The surface that this binder covers is built from helices and loops of a GUN4-like domain-containing protein from Cyanophyceae. A largely hydrophobic stretch offers leucine, methionine, tryptophan and valine side chains, with an arginine among them. Nearby lie a loop bearing a tyrosine and another that runs through histidine, proline and two glycines. The binder is a helical miniprotein of 91 residues. Every structure and every verdict on binding here comes from computation rather than experiment.

Target sequence: MLKSVVGMDYSILRDLLAAGKWKEADEETMRVMLCVGEQEKGGWLREEDIHNFPCEDLRTIDQLWVKYSDAKFGFSVQKNIYQSLGGTRNYDVKIWNAFGEKVGWRKGEHPGGLYYEEISYMEALVKAPDGHLPKSTPSLMWVRVILCLISLFSRVETCQL

Starting binder sequence: MKKEEQELLLLLLTIGEIDEFAGSSYEEIKKFAEEDIEAGKDYFSPEVVKKAKKKLDKILKELKNMKDEKERKKYLKKVYKKLEKEYEKLQ

Backbone model:
Amino acid sequence: MLKSVVGMDYSILRDLLAAGKWKEADEETMRVMLCVGEQEKGGWLREEDIHNFPCEDLRTIDQLWVKYSDAKFGFSVQKNIYQSLGGTRNYDVKIWNAFGEKVGWRKGEHPGGLYYEEISYMEALVKAPDGHLPKSTPSLMWVRVILCLISLFSRVETCQL
Amino acid sequence: MKKEEQELLLLLLTIGEIDEFAGSSYEEIKKFAEEDIEAGKDYFSPEVVKKAKKKLDKILKELKNMKDEKERKKYLKKVYKKLEKEYEKLQ
């Protein structure tokens, strides 16, 4: 049984991951995160929403990604990589850029932060490094993505994932 | 994190993302940057966002006077490197 404290149906995400439909699974991950965090209209999770995100739901999402990617993808994988580079709750430009390069979100010496991925979803399992997915692309750009992800990695740690 | 550090971080992230995503015209850069810095209110106090926006407005004023995309990109990279050094000093 896929657990949720808010009654979210994770079977769609499970089936997409099992079918190797990585783009659709990434998009579904963003949808369920926004739904669980009650920000569907806002289109983005605020720090408060992430801080209060139910551990049970975060665990279900992460376990599905880890299971169907043979531990290649998932928020817990990304958090471990980020921490291994010295990442903390405080943004450090050098650490963030190194993280982006390691998970394949950053190409070369591009200033400014994360770039939109250039590895196709079709090639993700074969060519992408560990931690490449999920990489949800919000409609609003990078300030929210970076700050949201750093907060999310802290939540993943708090939830013991 | 002190408010000065938060202000600088928000501005640094905003400026860094313009080069990748905003398009090439002054109007596209302005729209992107203002929306992006305003999104900072989801993570920082209104005071921090307001101060970062004041600094952004000065940068945009300089960009408005520039002739083409190449000059604007060169200026933004210079601003980004300066902000990055300032942020690192406060760490």

In the starting design, which serves as the first lead, helix 1 lays Leu9, Leu10 and Leu13 against a patch formed by target Tyr91, Val143 and Leu147. Helix 2 and the loop after it meet the region around target Arg144 and Glu47, while helix 4 reaches target Tyr91, Val93 and Pro111.

The first candidate puts alanine in place of Glu20 and tryptophan in place of Phe21, both in helix 1, and is predicted to weaken binding. In the current lead, Glu20 hydrogen-bonds to target His110 and touches target Tyr115, while Phe21 rests against target Trp142. The mutant cannot be placed reliably on the target, so the lost polar group and the bulkier ring are both possible causes. Neither mutation is kept.

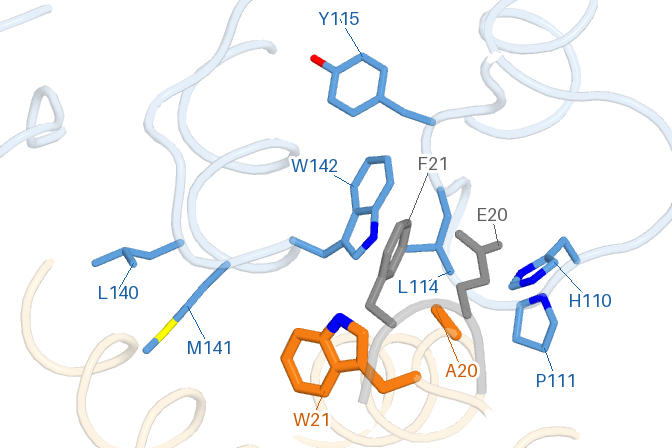
Alanine in place of Glu20 and tryptophan in place of Phe21, with old side chains gray, new ones orange, and target residues, including His110, Tyr115 and Trp142, blue. Here and below, any dashes link polar atoms that lie close in one sampled model; a bond that most other predictions lack is treated as absent in the text.

With asparagine in place of Leu9, tyrosine in place of Asp19 and aspartate in place of Glu20, predicted affinity rises sharply. Leu9 simply leaned on target Tyr91, whereas the asparagine keeps that contact, reaches target Asp92 and hydrogen-bonds to the backbone of target Tyr91 and Val93. Tyr19 lies against target His110 and Pro111, which the old aspartate only grazed. The shorter acid at position 20 trades its bond to target His110 for one to the backbone of target Gly113. Binder Asp42 loses a salt bridge to target Arg144, but the combination, whose credit cannot be divided, becomes the current lead.

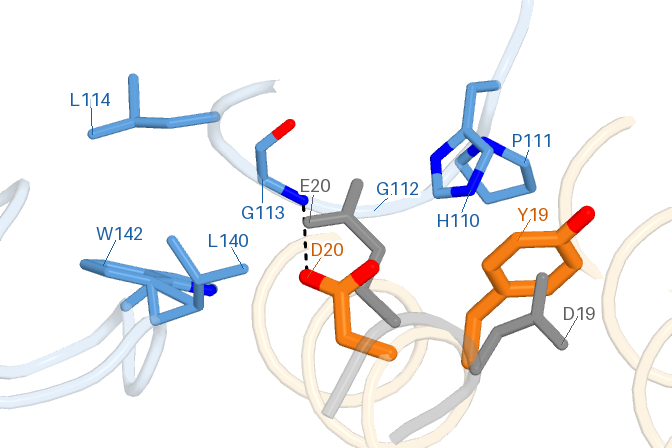
Aspartate in place of Glu20 and tyrosine in place of Asp19, beside target His110, Pro111, Gly112 and Gly113.

Threonine in place of Tyr19 is expected to reduce affinity. The small, branched side chain loses target His110 and hardly reaches Pro111, and neighboring binder Asp20 swaps its hydrogen bond from target Gly113 to His110. This suggests that a broad ring is better at covering the loop, and the tyrosine stays.

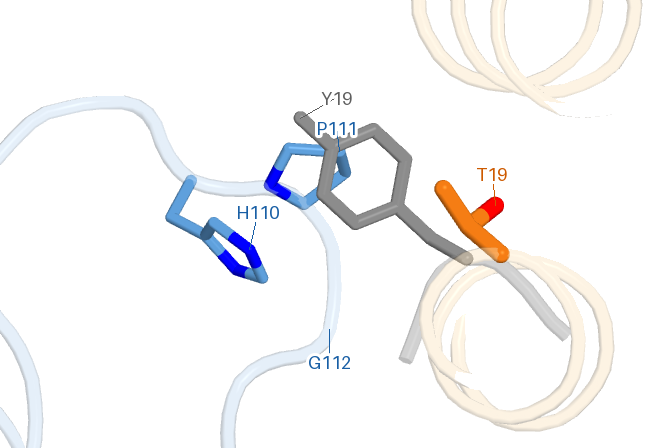
Threonine in place of Tyr19, with target His110, Pro111 and Gly112.

Tryptophan in place of Tyr19 is predicted to strengthen binding. The indole keeps the contacts with target His110 and Pro111 and extends to Gly112. Proline rings and the exposed backbone of glycine make good partners for a flat aromatic face, which may explain the gain. Elsewhere, binder Asp36 gains a hydrogen bond to the backbone of target Trp142, and binder Tyr80 gains one to target Asn97. This candidate is now the current lead.

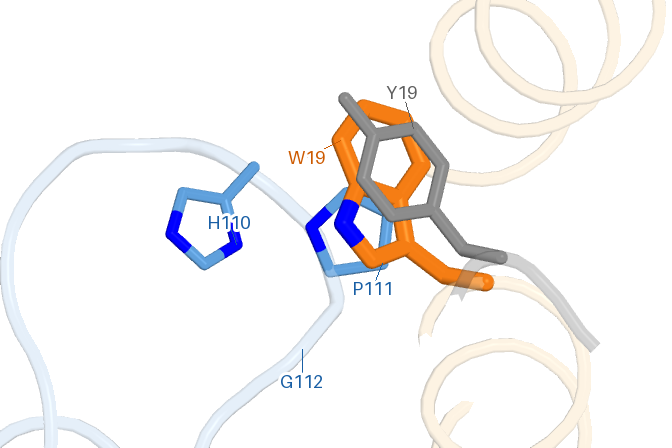
Tryptophan in place of Tyr19, next to target His110, Pro111 and Gly112.

The next candidate combines tyrosine in place of Trp19, glutamate in place of Asp42 and phenylalanine in place of Tyr43, and predicted affinity is about unchanged. Position 19 gives up target Gly112. In helix 2, however, the longer Glu42 hydrogen-bonds to the backbone of target Glu47, and in the following loop Phe43 adds target Cys148 to its contacts with Glu47 and Leu147. Gains and losses may cancel, and the current lead stands.

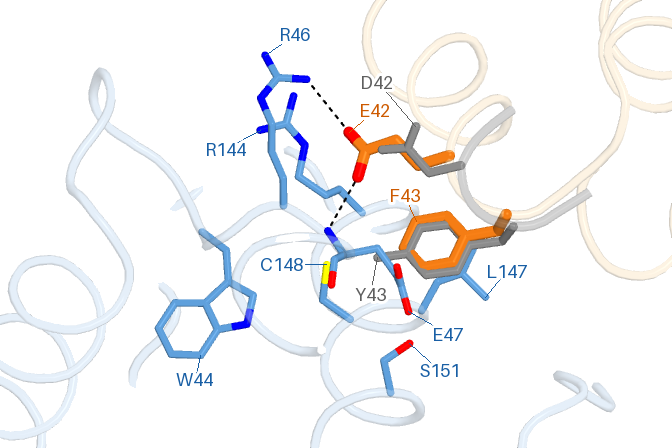
Phenylalanine in place of Tyr43 and glutamate in place of Asp42, near target Glu47, Leu147 and Cys148.

Glutamate in place of Asp36, in helix 2, is predicted to diminish binding. The aspartate hydrogen-bonds to the backbone of target Trp142, Val143 and Arg144. Glutamate preserves the salt bridge to Arg144, but of those backbone bonds it retains only that to Val143. Since the charge is the same, the likely problem is length: an extra methylene moves the carboxylate out of register with the backbone. Asp36 is retained.

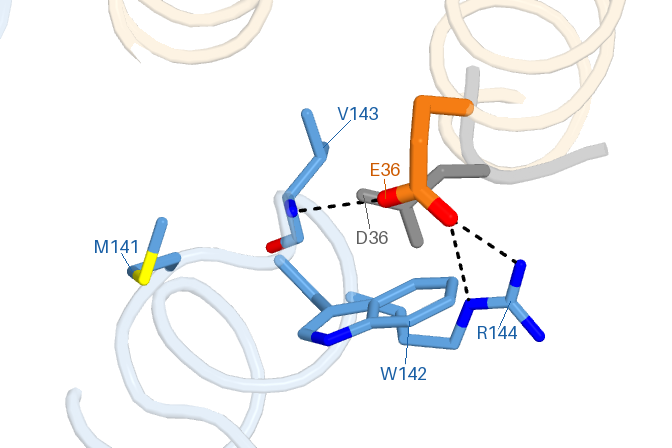
Glutamate in place of Asp36, with target Met141, Trp142, Val143 and Arg144.

Phenylalanine in place of Tyr43, together with proline in place of Phe44, is expected to enhance affinity. Both old loop residues touched target Leu147. Now Phe43 lies against target Arg89 and Asn90, and Pro44 has no lasting contact with the target. Binder Gln6 also gains a hydrogen bond to target Asn90, and binder Phe21 meets target Trp142. Proline restricts the backbone and may redirect the loop, since Phe43 did not move this way in the earlier candidate, though neither mutation is tested alone. Both enter the current lead.

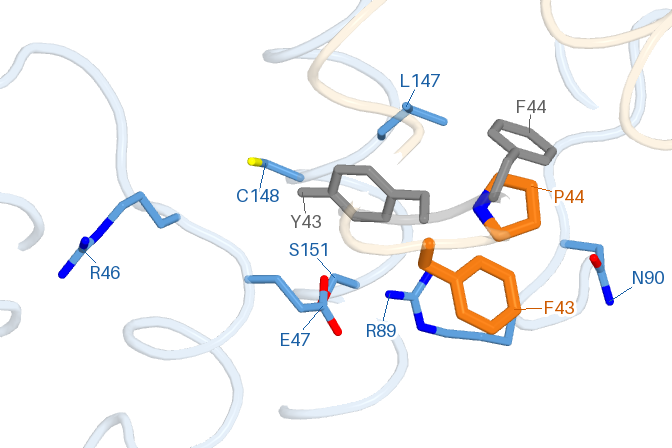
Phenylalanine in place of Tyr43 and proline in place of Phe44, with target Glu47, Arg89, Asn90 and Leu147.

Predicted affinity falls steeply when tyrosine in place of Trp19 is the only mutation. Tryptophan spans target His110, Pro111 and Gly112, while tyrosine here holds only Pro111, and binder Asp20 also slips off target Gly112. The result agrees with the earlier direct comparison of these rings, and Trp19 stays.

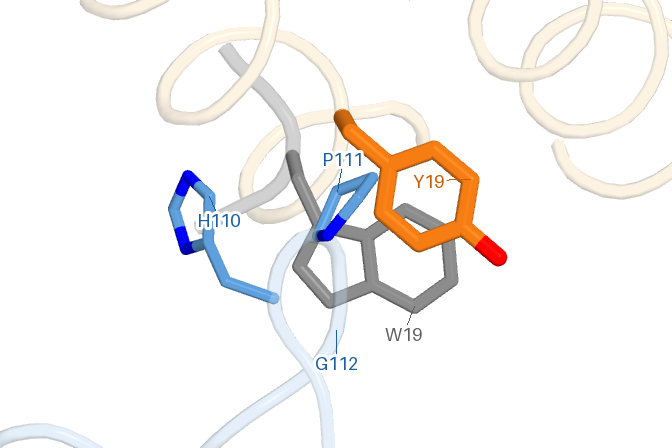
Tyrosine in place of Trp19, beside target His110, Pro111 and Gly112.

Phenylalanine in place of Leu12, in helix 1, leaves predicted binding much as it was. Either side chain rests on target Val93, and the larger ring finds no new partner. Added hydrophobic bulk seems to bring little here, so the current lead keeps its leucine.

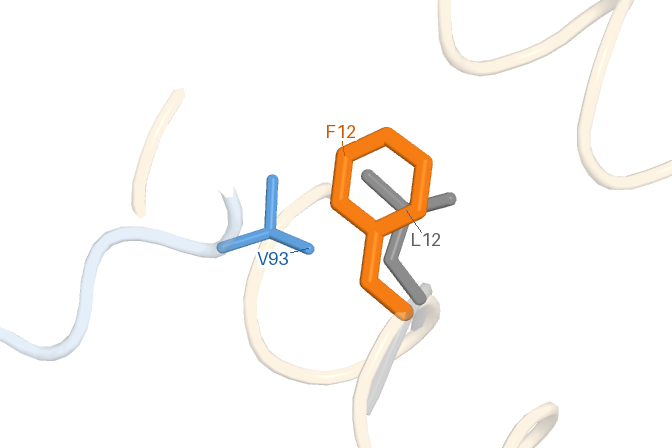
Phenylalanine in place of Leu12, with target Val93.

A candidate with isoleucine in place of Leu13 and tyrosine in place of Trp19 is predicted to weaken binding. Position 13 still touches target Tyr91, Val143 and Ile146 but exchanges Leu147 for Trp142. Tyr19 again misses target Gly112, and binder Asp20 loses its bond to target Gly113. The drop is smaller than with Tyr19 alone, so it cannot readily be blamed on isoleucine. Neither mutation is adopted.

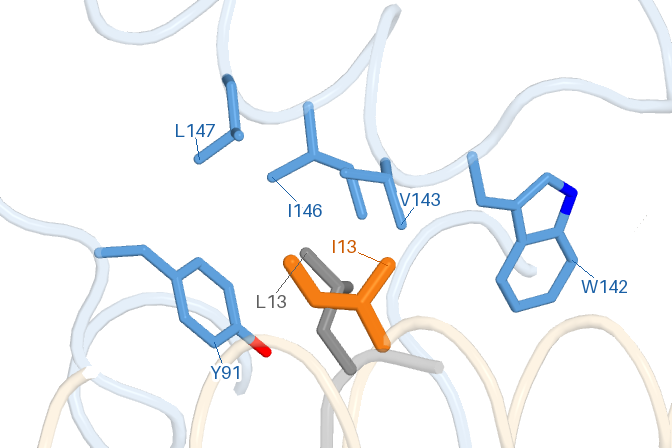
Isoleucine in place of Leu13, among target Tyr91, Trp142, Val143, Ile146 and Leu147.

Valine in place of Leu10 and alanine in place of Gly16, both in helix 1, are together expected to reduce affinity greatly. Leu10 only brushes target Val143 and Leu147, and valine makes no persistent contact. Gly16 just skims the target loop from Pro111 to Gly113, as does alanine, but the binder shifts its position, and its Met1 and Gln6 lose target Asn90. An added methyl group may be hard to accommodate so near the loop, or valine, a poorer helix former, may disturb helix 1. Both are set aside.

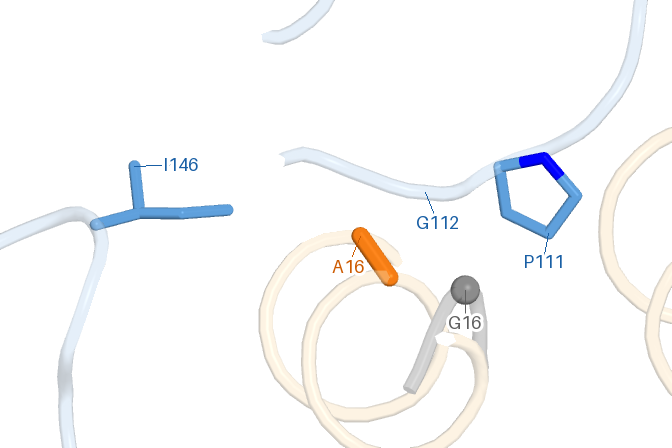
Alanine in place of Gly16, near target Pro111, Gly112 and Ile146.

With methionine in place of Phe21, predicted affinity holds roughly steady. The ring lies against target Leu140 and Trp142, whereas the flexible methionine settles on no target residue. The contacts do not explain why this loss costs so little. Phe21 remains in the current lead.

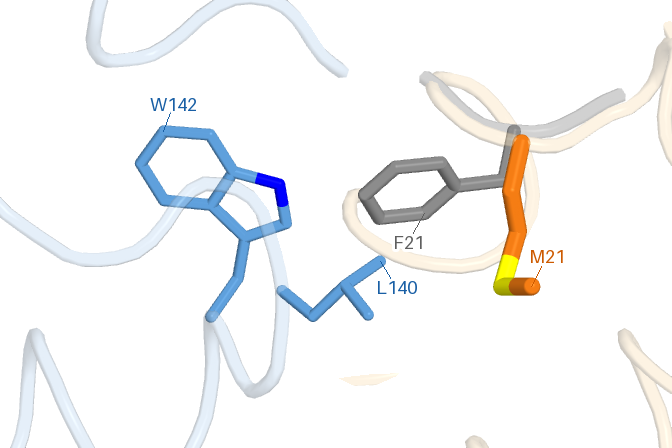
Methionine in place of Phe21, with target Leu140 and Trp142.

Phenylalanine in place of Ala39, in helix 2, is predicted to diminish binding markedly. Alanine sits against target Arg144, and the ring keeps that contact while adding target Arg46. Yet binder Gln6 and Asp20 lose their hydrogen bonds to target Asn90 and Gly113, and binder Asp42 leaves target Glu47. The bulk probably nudges the binder out of alignment, so a local gain comes at a wider cost. The alanine is kept.

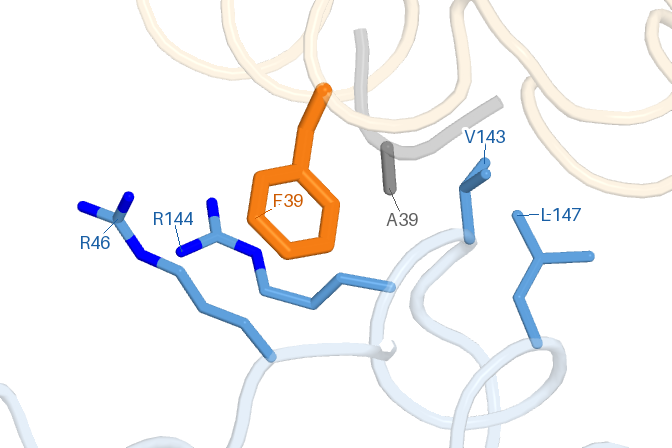
Phenylalanine in place of Ala39, beside target Arg46, Val143, Arg144 and Leu147.

Alanine in place of Leu10, lysine in place of Glu17 and glutamate in place of Asp20 come together, and predicted affinity falls a long way. In the current lead, Glu17 and Asp20 hydrogen-bond to the backbone of target Trp142 and Gly113, respectively. Lysine cannot accept a hydrogen bond as a carboxylate does, and a longer acid at position 20 may overshoot. The mutant has no dependable modelled arrangement against which to check these ideas, and all three mutations are dropped.

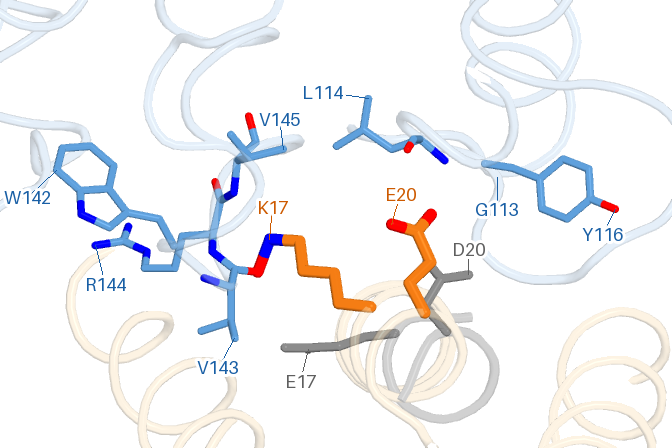
Lysine in place of Glu17 and glutamate in place of Asp20, with target Gly113, Trp142, Val143 and Arg144.

Valine in place of Leu12 is predicted to weaken binding severely. Leucine touches target Val93, but with valine the binder's placement becomes uncertain. Because phenylalanine is tolerated here, a reasonable inference is that valine is too short, or that its branching near the backbone suits the helix poorly. Leu12 stays.

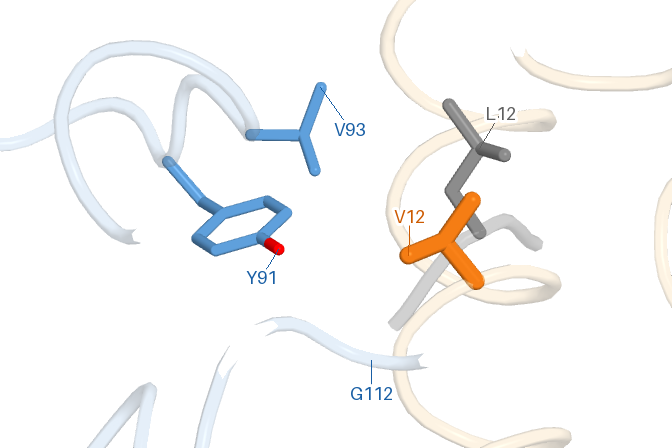
Valine in place of Leu12, near target Tyr91, Val93 and Gly112.

Proline in place of Glu17 with glutamate in place of Asp36 is expected to reduce affinity. Proline touches target Met141 but gives up the bond to the backbone of target Trp142, and it may strain helix 1. Glu36 forms a salt bridge with target Arg144, yet again keeps a backbone bond only to Val143. Binder Phe21 also leaves target Leu140 and Trp142. Either mutation could contribute, and the current lead is unchanged.

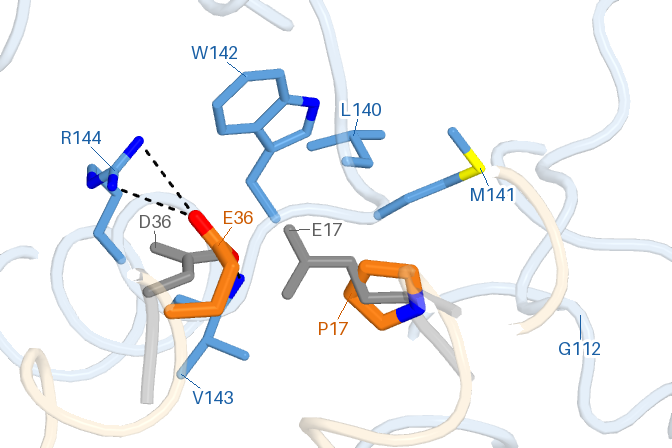
Glutamate in place of Asp36 and proline in place of Glu17, with target Met141, Trp142, Val143 and Arg144.

Pairing isoleucine in place of Leu13 with asparagine in place of Phe21 is predicted to diminish binding substantially. Ile13 again trades target Leu147 for Trp142, and the polar Asn21 abandons target Leu140 and Trp142. Methionine lost those same contacts at little cost, so their loss is an incomplete explanation. Asparagine's polarity or weak helix preference may matter, as may its pairing with isoleucine. Neither is carried forward.

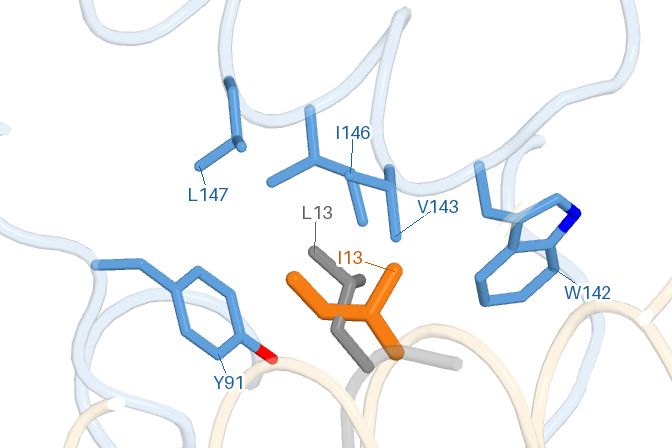
Isoleucine in place of Leu13, shown with target Tyr91, Trp142, Val143, Ile146 and Leu147.

The best design overall is therefore the candidate that introduced Phe43 and Pro44 together, and its predicted affinity is far above that of the start. It carries asparagine in place of Leu9, tryptophan in place of Asp19, aspartate in place of Glu20, phenylalanine in place of Tyr43 and proline in place of Phe44.

Final binder sequence: MKKEEQELNLLLLTIGEIWDFAGSSYEEIKKFAEEDIEAGKDFPSPEVVKKAKKKLDKILKELKNMKDEKERKKYLKKVYKKLEKEYEKLQ

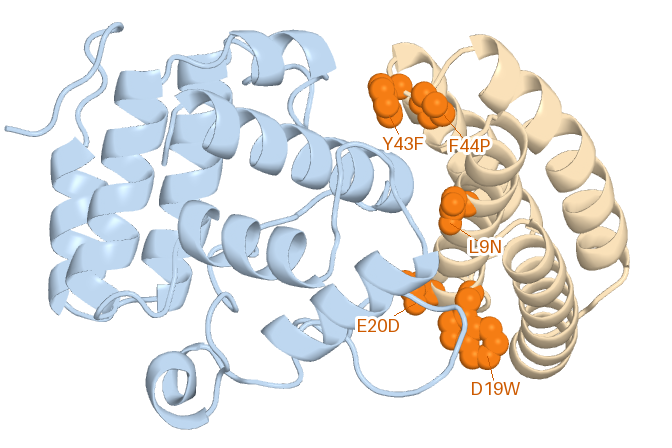
The whole final complex, with the target pale blue, the binder pale orange and the side chains that differ from the start as orange spheres.

Against this target, the predictions favor a binder that combines hydrophobic cover with hydrogen bonds to exposed backbone. The clearest preferences are for tryptophan at binder position 19, across target His110, Pro111 and Gly112, and for the short acid aspartate at position 36, along the target backbone from Trp142 to Arg144. Binder Asn9, Glu17 and Asp20 supply further backbone bonds, near target Tyr91, Trp142 and Gly113 respectively, although their support comes from combined mutations. The same caution applies to the binder's Phe43 and Pro44 loop, which presents a ring to target Arg89 and Asn90.

For hydrophobic cover, the predictions favor leucine or phenylalanine at binder position 12, against target Val93, and the best design keeps Leu13 in the patch around target Tyr91 and Val143. Binder position 21 accepts phenylalanine or methionine, while position 39 does better small. The predictions argue against smaller side chains at 19, a longer acid at 36, valine at 12 and a bulky ring at 39. With less certainty about the individual cause, they also disfavor combinations that replace binder Gly16, remove the acid at 17 or put asparagine at 21.